User: What surface of the Bacillota terminase does this minibinder cover?

Target: MDIYLSINNREQLITLPVLPTEFRIQSGMKNDTYDTISQGEIKLIGMETLKSISIQSFFPSKDYSFLKDRTYKGWEYINMLESWKTRRVPIRLVISDTPVNMACTIESFEYGLQDGSGDIYYTLTLSEFKFIELGKRSV

Starting binder: SEYAMLFKDGTANVYPDPPGYEKASHAKIKELTKDTIILDIEYEHKDGSITVKREEFDIKWLN

Backbone model:
């Protein structure tokens, strides 16, 4: 299993060097409820909400033997993700060996030093992004 | 089909199909309802000139 983040059809690609110990996909529905006189509370089924994921791991400052990717080091990862966030570009998230393959935006990016190693621990929160499909009007 | 990314400042990027493979056209949002969008799309030509064309679209949703 590997986790990939990319922009502009892989013009820039990040393969996570250290995988999170776990991840969870938030997948919900936007439903409503109404009170009725005869039936009590009833549910109106709405639409799916945008999926989200929070990734917690670290970016290595050293060339550890267990790294899954060595293209970048330490603050280079941070600078790339901060750049993508500031540019407001859609990010493609791919998790191999799973059906996870979706365009995302960064909701939050928290990072810092946690021990004396120089490794940068982070939490990256991504939400699914859906391009709006534009249909040409026929007149 | 074309695809749009909308920004809160009233601008948009318009992508060809599939979105994200090519450079987006920059646009200004002139009207947005739940069903339609009117965009002033900037078309950049090879000689560097820019034309602006007002386009009206029906909004379709992916997923």
């Amino acid at each position: 299993m590997d986790i990939y983040l990319s922009i502009n059809n892989r013009e820039q690609l990040i393969t996570l060097p250290v995988l999170p110990t776990e991840f969870r996909i938030q997948s919900g529905m936007k439903n409503d409820t109404y009170d009725t006189i005869s039936q009590g509370e009833i549910k109106l089924i709405g639409m799916e909400t945008l999926k989200s994921i929070s990734i917690q791991s670290f970016f290595p400052s050293k060339d550890y033997s267990f790294l899954k990717d060595r293209t970048y080091k330490g603050w280079e990862y941070i600078n790339m993700l901060e750049s993508w966030k500031t540019r407001r570009v859609p990010i493609r998230l791919v998790i191999s060996d799973t059906p996870v393959n979706m365009a995302c935006t960064i909701e939050s990016f928290e990072y810092g030093l946690q021990d004396g190693s120089g490794d940068i621990y982070y939490t990256l929160t991504l939400s699914e992004f859906k391009f709006i499909e534009l249909g040409k009007r026929s007149v | 089909s074309e695809y749009a990314m909308l920004f809160k400042d009233g601008t948009a990027n318009v992508y060809p199909d599939p979105p994200g493979y090519e450079k987006a056209s920059h646009a200004k949002i002139k009207e947005l309802t739940k069903d339609t969008i009117i965009l002033d799309i900037e078309y950049e030509h090879k000689d560097g000139s820019i034309t602006v064309k007002r386009e009206e679209f029906d909004i379709k949703w992916l997923n």

Expert: It covers a strand near the target's C-terminus. Binder strands 1 and 5 form backbone hydrogen bonds with it, while side chains meet the target's hydrophobic Phe131, Ile132 and Leu134, charged Glu133 and Arg137, and nearby loop residues Arg88 and Pro90. All structures and outcomes here are computed, not measured.

Substitutions are always in the binder. Residues numbered above 63 are the target's, and lower numbers are the binder's unless stated otherwise. Each variant is made from and compared with the baseline, the best design so far.

User: What do Phe7→Tyr and Ile59→Gly do?

Expert: They are predicted to weaken binding. In strand 1, Tyr7 rests against Arg88 as phenylalanine does. In strand 5, Gly59 gives up a faint contact with Ile132 and Glu133. Glycine may loosen the strand, but the two effects cannot be separated.

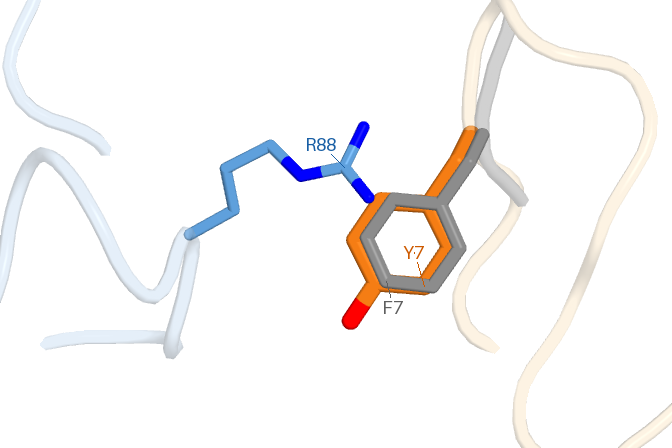
Phe7→Tyr beside target Arg88, with the old side chain gray, the new one orange and target residues blue. Each close-up shows one of several predicted models, with close polar atoms joined by dashes; the discussion ignores those that don't recur across predictions.

User: What about Phe7→Trp with Lys60→Ser?

Expert: Predicted affinity is about the same, so the starting design stays. Trp7 adds a hydrogen bond to the Arg88 backbone, while Ser60 loses lysine's contacts with Glu133 and Gly135. Gain and loss may cancel.

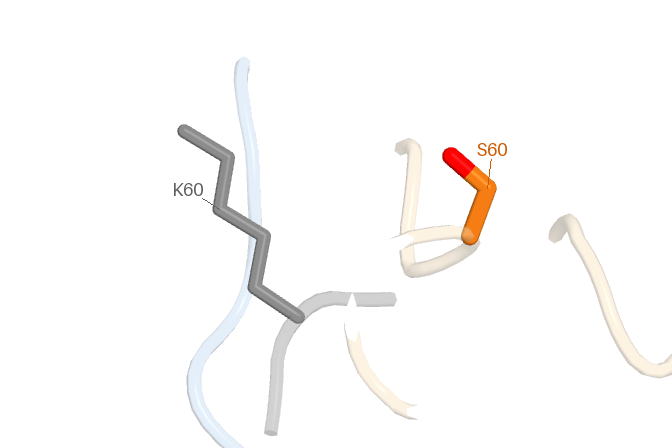
Lys60→Ser, with the old binder laid onto the new pose and no target residue close enough to draw.

User: And Phe7→Asn with Tyr15→Arg?

Expert: This pair is expected to hurt. Asn7 only grazes Arg88, and Arg15 in strand 2 loses tyrosine's packing against Phe131. Removing two rings plausibly leaves less surface buried.

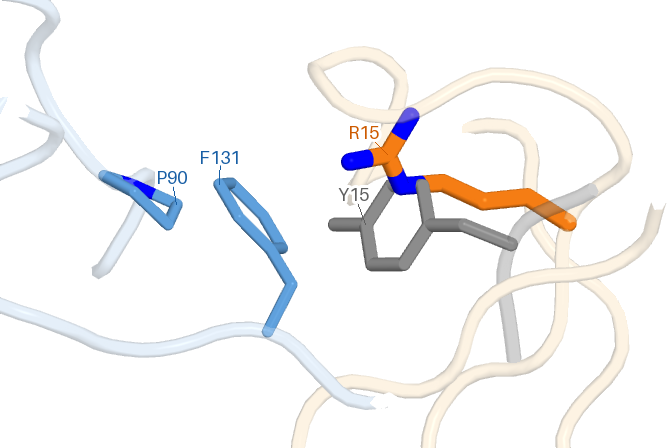
Tyr15→Arg with target Pro90 and Phe131.

User: How do Pro18→Phe, Lys34→Asn and Leu62→Arg fare?

Expert: Predicted affinity is higher, making this the baseline. Loop residue 18 now reaches Phe131, as Tyr15 and Pro19 leave it. In strand 5, Arg62 keeps leucine's Phe131 contact, adding a backbone hydrogen bond there and a salt bridge to Glu133. Loop position 34 makes no lasting contact either way, so the other two are likelier contributors.

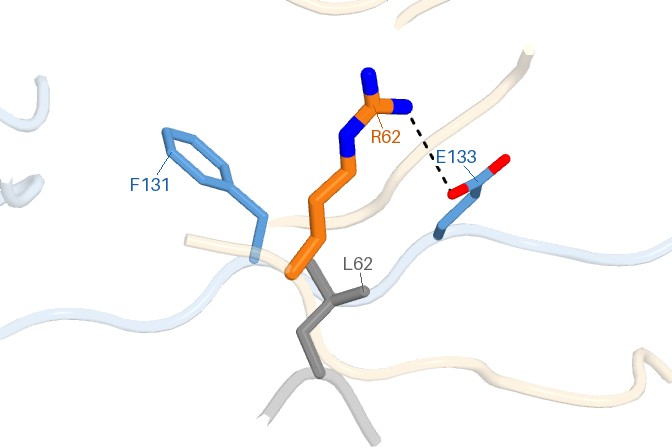
Leu62→Arg with target Phe131 and Glu133.

User: What happens with Gly20→Leu and Tyr21→Lys?

Expert: The variant is predicted to bind more tightly, and both loop substitutions carry forward. Leu20 packs against Phe131, offering hydrophobic surface that glycine lacks. Lys21 merely brushes target Asn8 and Glu11, whereas tyrosine contacts target Ile7, Asn8, Val89, Pro90 and Phe131. Given that loss, the contacts explain the gain only partly.

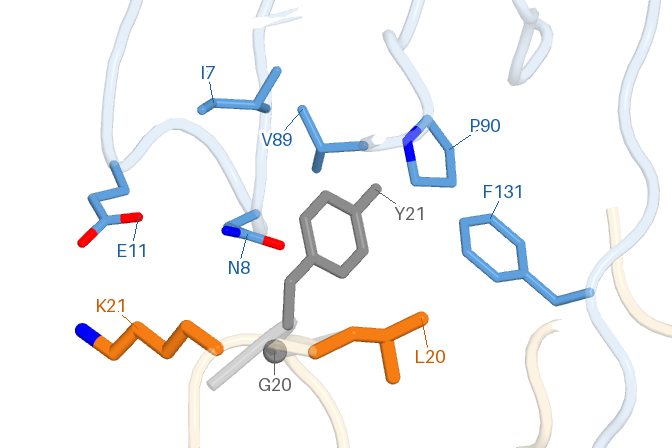
Gly20→Leu and Tyr21→Lys with target Ile7, Asn8, Glu11, Val89, Pro90 and Phe131.

User: What about Glu2→Met and Arg62→Leu?

Expert: Predicted affinity is far lower. Both positions keep their backbone pairing and packing, but Glu2's salt bridge to Arg137 and Arg62's to Glu133 disappear. These aliphatic replacements apparently offer too little in return.

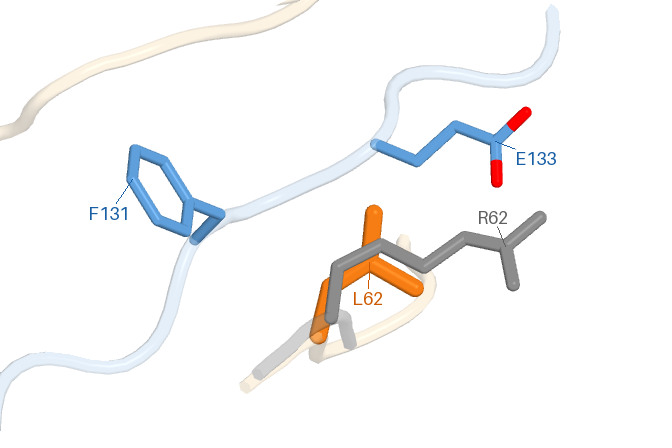
Arg62→Leu with target Phe131 and Glu133.

User: And Met5→Glu, Leu20→His and Glu56→Tyr?

Expert: Together they are predicted to diminish binding sharply. Glu5 still meets Pro90, placing a charge against a nonpolar ring, and His20 loses leucine's hold on Phe131. Tyr56 shifts its backbone pairing from Ser138 to Arg137. Poorer hydrophobic coverage is one possible cause.

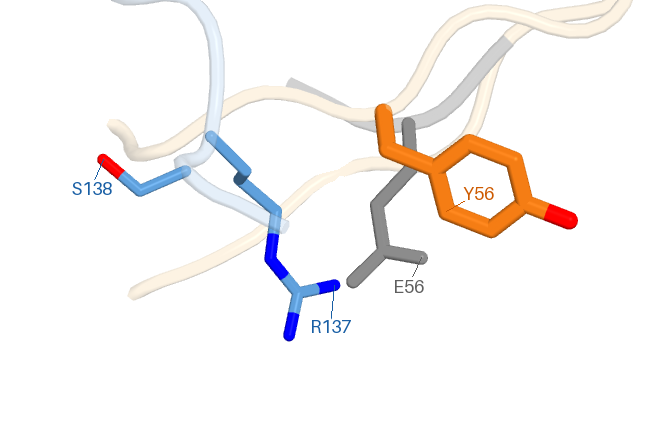
Glu56→Tyr with target Arg137 and Ser138.

User: What do Phe7→Asn and Lys21→Asp do?

Expert: The variant is predicted to bind more weakly. Asn7 trades packing against Arg88 for a hydrogen bond, and Asp21 puts a negative charge near target Glu11. Lost packing, repulsion or both could be responsible.

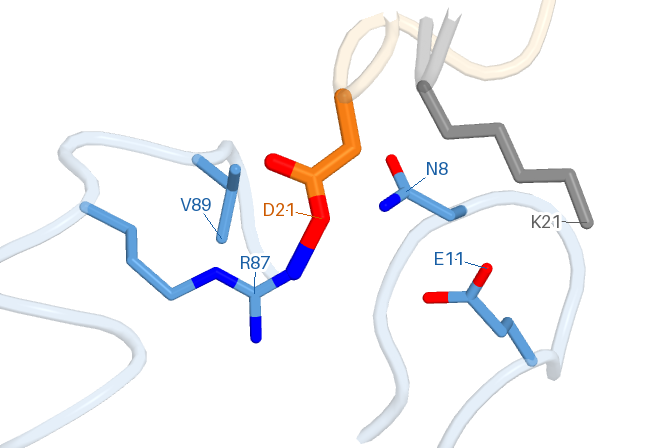
Lys21→Asp with target Asn8, Glu11, Arg87 and Val89.

User: How about Pro19→His with Arg62→Leu?

Expert: This is expected to hurt badly. Loop residue 19 moves from target Asn8 to Asn9, while Leu62 loses the Glu133 salt bridge and Phe131 packing. Two steep drops now share Leu62, which casts suspicion on it without isolating it.

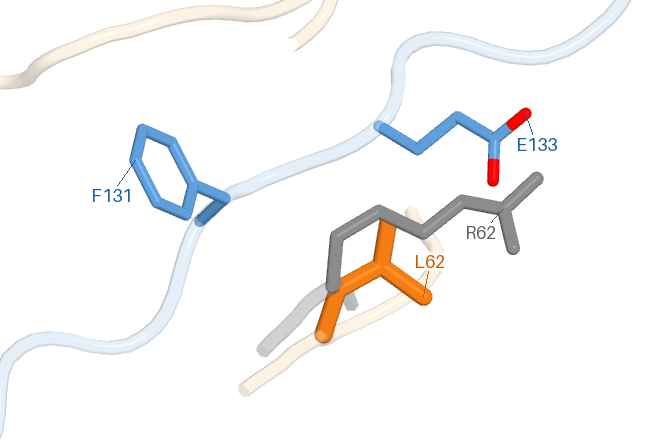
Arg62→Leu beside target Phe131 and Glu133.

User: What about Tyr3→Leu, Phe7→Tyr and Glu55→Asp?

Expert: Predicted affinity is lower. In strand 1, Tyr3 spans Phe131, Ile132 and Glu133, but leucine reaches only Glu133. Tyr7 stays against Arg88. Asp55 loses glutamate's salt bridge to Arg137, perhaps because it is shorter.

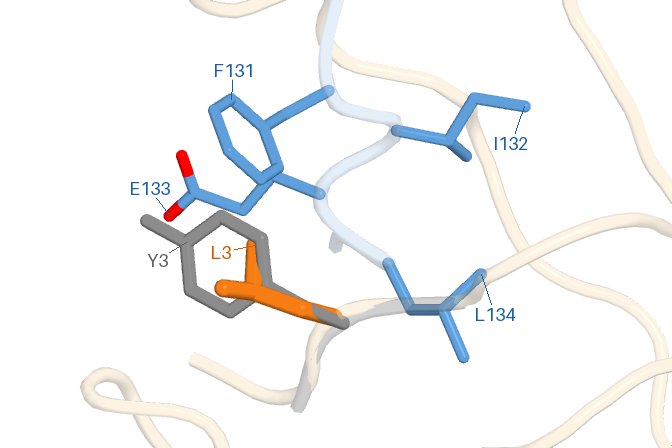
Tyr3→Leu with target Phe131, Ile132, Glu133 and Leu134.

User: And Phe57→Ile with Arg62→Phe?

Expert: They are predicted to strengthen binding and join the baseline. Ile57 keeps strand 5's contacts with Leu134 and Arg137. Phe62 retains the backbone hydrogen bond and packing against Phe131 and Glu133, while Ala4 gains contact with Ile132, and Trp61 with Lys130. The Glu133 salt bridge is therefore dispensable here, possibly because an aromatic ring fits well against Phe131.

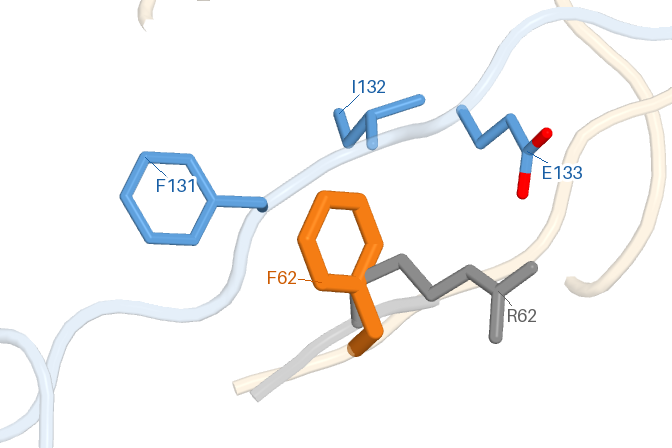
Arg62→Phe with target Phe131, Ile132 and Glu133.

User: How do Asp58→Gln, Phe62→Ile and Asn63→Met fare?

Expert: They are predicted to diminish binding. Positions 58 and 62 keep their partners. Terminal Asn63 touches Met102 and hydrogen-bonds to the backbones of Ala103 and Phe129, whereas Met63 moves to Arg92, Glu128 and Lys130. Losing asparagine's polar anchoring or the ring at 62 may matter.

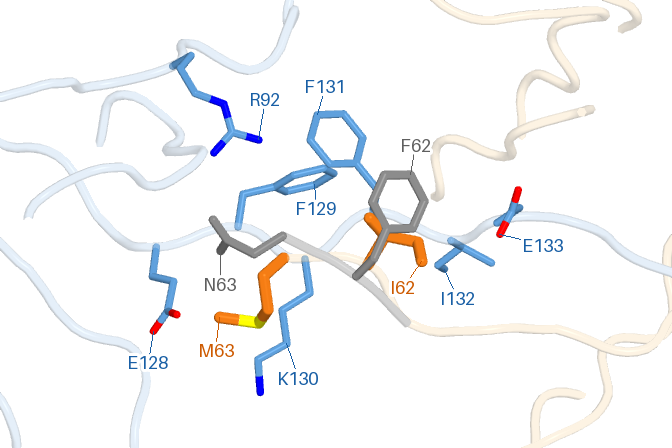
Asn63→Met and Phe62→Ile with target Arg92 and Glu128 through Glu133.

User: What happens with Met5→Thr and Leu20→Asn?

Expert: Predicted affinity is much lower. Residue 5 leaves Pro90 for Phe129 and Phe131, and Asn20 loses leucine's Phe131 contact. As with histidine, a more polar residue at 20 seems a poor partner for that ring, though both variants also change Met5.

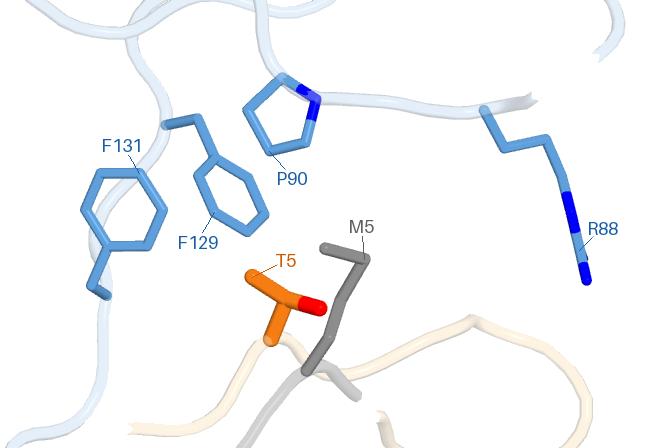
Met5→Thr with target Arg88, Pro90, Phe129 and Phe131.

User: What about Glu56→Trp and Phe62→Tyr?

Expert: They are predicted to weaken binding greatly. In the baseline, these positions pair with the backbones of Ser138 and Phe131, respectively. The variant cannot be placed reliably on the target, so contacts cannot explain the drop.

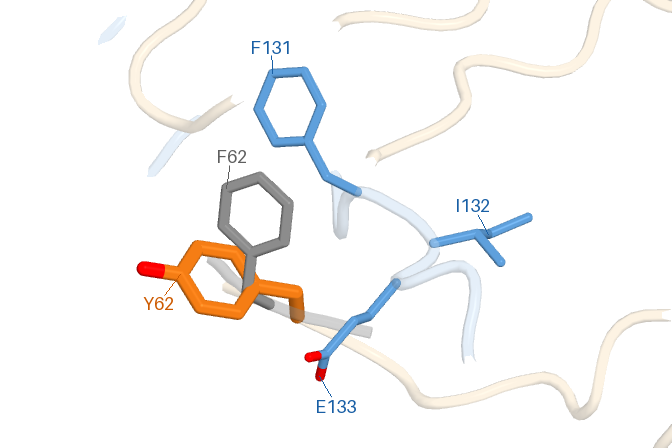
Phe62→Tyr with target Phe131, Ile132 and Glu133.

User: And Leu6→His, Glu22→Met and Lys60→Arg?

Expert: This variant is predicted to bind far more weakly. In the baseline, Leu6 lies against Ile132, Lys60 pairs with the Glu133 backbone, and loop residue Glu22 has no regular partner. The new binding mode is uncertain, so a disrupted hydrophobic contact at 6 is only a guess.

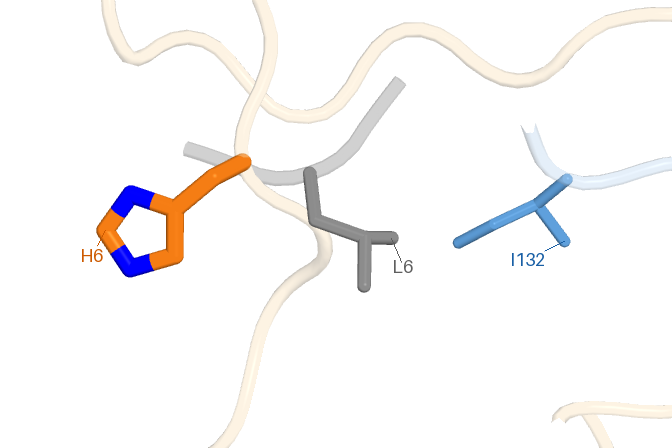
Leu6→His with target Ile132, the variant laid onto the earlier design's pose.

User: What do Tyr15→Lys, Pro19→Thr and Phe62→Leu do?

Expert: They are expected to hurt severely. Position 15 has no stable contact before or after, and Thr19 loses proline's contacts with target Asn8 and Asn9. Residues 18, 20 and 62 all stop packing against Phe131, suggesting that the cluster around it comes apart.

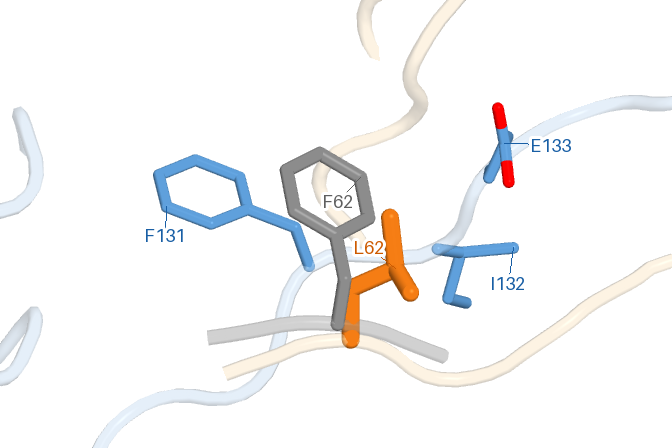
Phe62→Leu with target Phe131, Ile132 and Glu133.

User: How about Tyr3→Trp with Phe7→Ala?

Expert: Predicted affinity is far lower. Baseline Tyr3 touches Glu133 and Phe7 touches Arg88, but the variant has no dependable modelled arrangement. Extra bulk at 3 and lost packing at 7 remain conjectures.

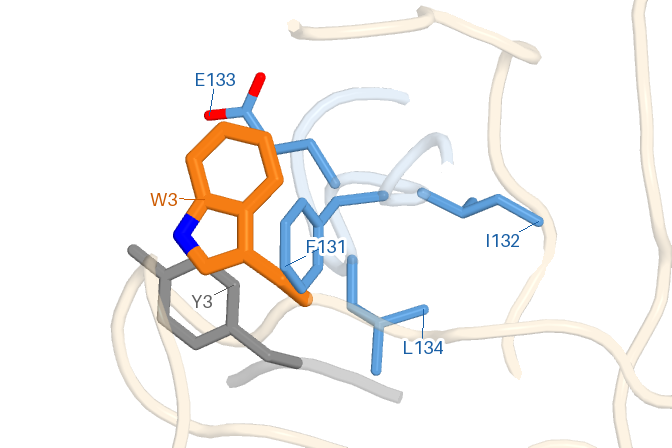
Tyr3→Trp with target Phe131, Ile132, Glu133 and Leu134.

User: Which design comes out best?

Expert: The one carrying Pro18→Phe, Gly20→Leu, Tyr21→Lys, Lys34→Asn, Phe57→Ile and Leu62→Phe, the last by way of arginine. Its predicted affinity is far higher than the starting design's, and its interface is modelled with confidence.

Final binder: SEYAMLFKDGTANVYPDFPLKEKASHAKIKELTNDTIILDIEYEHKDGSITVKREEIDIKWFN

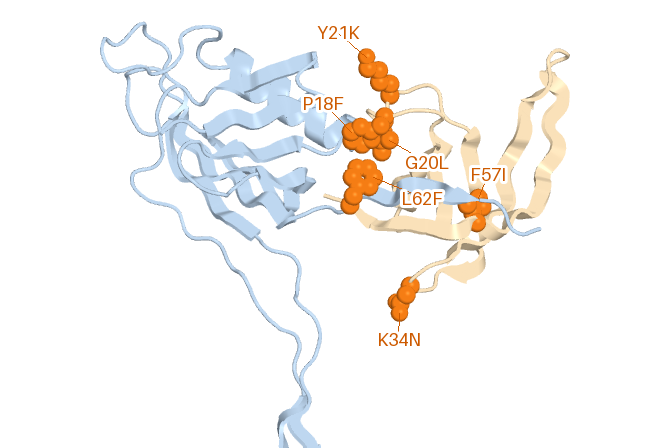
The whole final complex, with the target pale blue, the binder pale orange and side chains that differ from the start as orange spheres.

User: So what does this target want from a binder?

Expert: The predictions favor two strands pairing with the target backbone between Phe131 and Ser138, through binder positions 2, 4, 56, 58, 60 and 62. They also favor hydrophobic cover: Phe18, Leu20 and Phe62 around Phe131; Ala4, Leu6, Ile59 and Trp61 against Ile132; and Val14 and Ile57 against Leu134. At 62, phenylalanine and arginine accompany predicted gains, while changes to leucine, isoleucine or tyrosine accompany losses.

Around this core, the favored design has methionine at 5 against Pro90, a hydrophobic aromatic ring at 7 against Arg88, proline at 19 against target Asn8 and Asn9, and asparagine at 63 bonding to the target backbone. Glutamates at 2 and 55 complement Arg137, and Lys21 complements target Glu11.

The predictions discourage polar residues at 5 and 20, small residues at 7, a negative charge at 21, glycine at 59 and changes that uncover Phe131. Because every variant combines substitutions, each single-position preference remains an inference.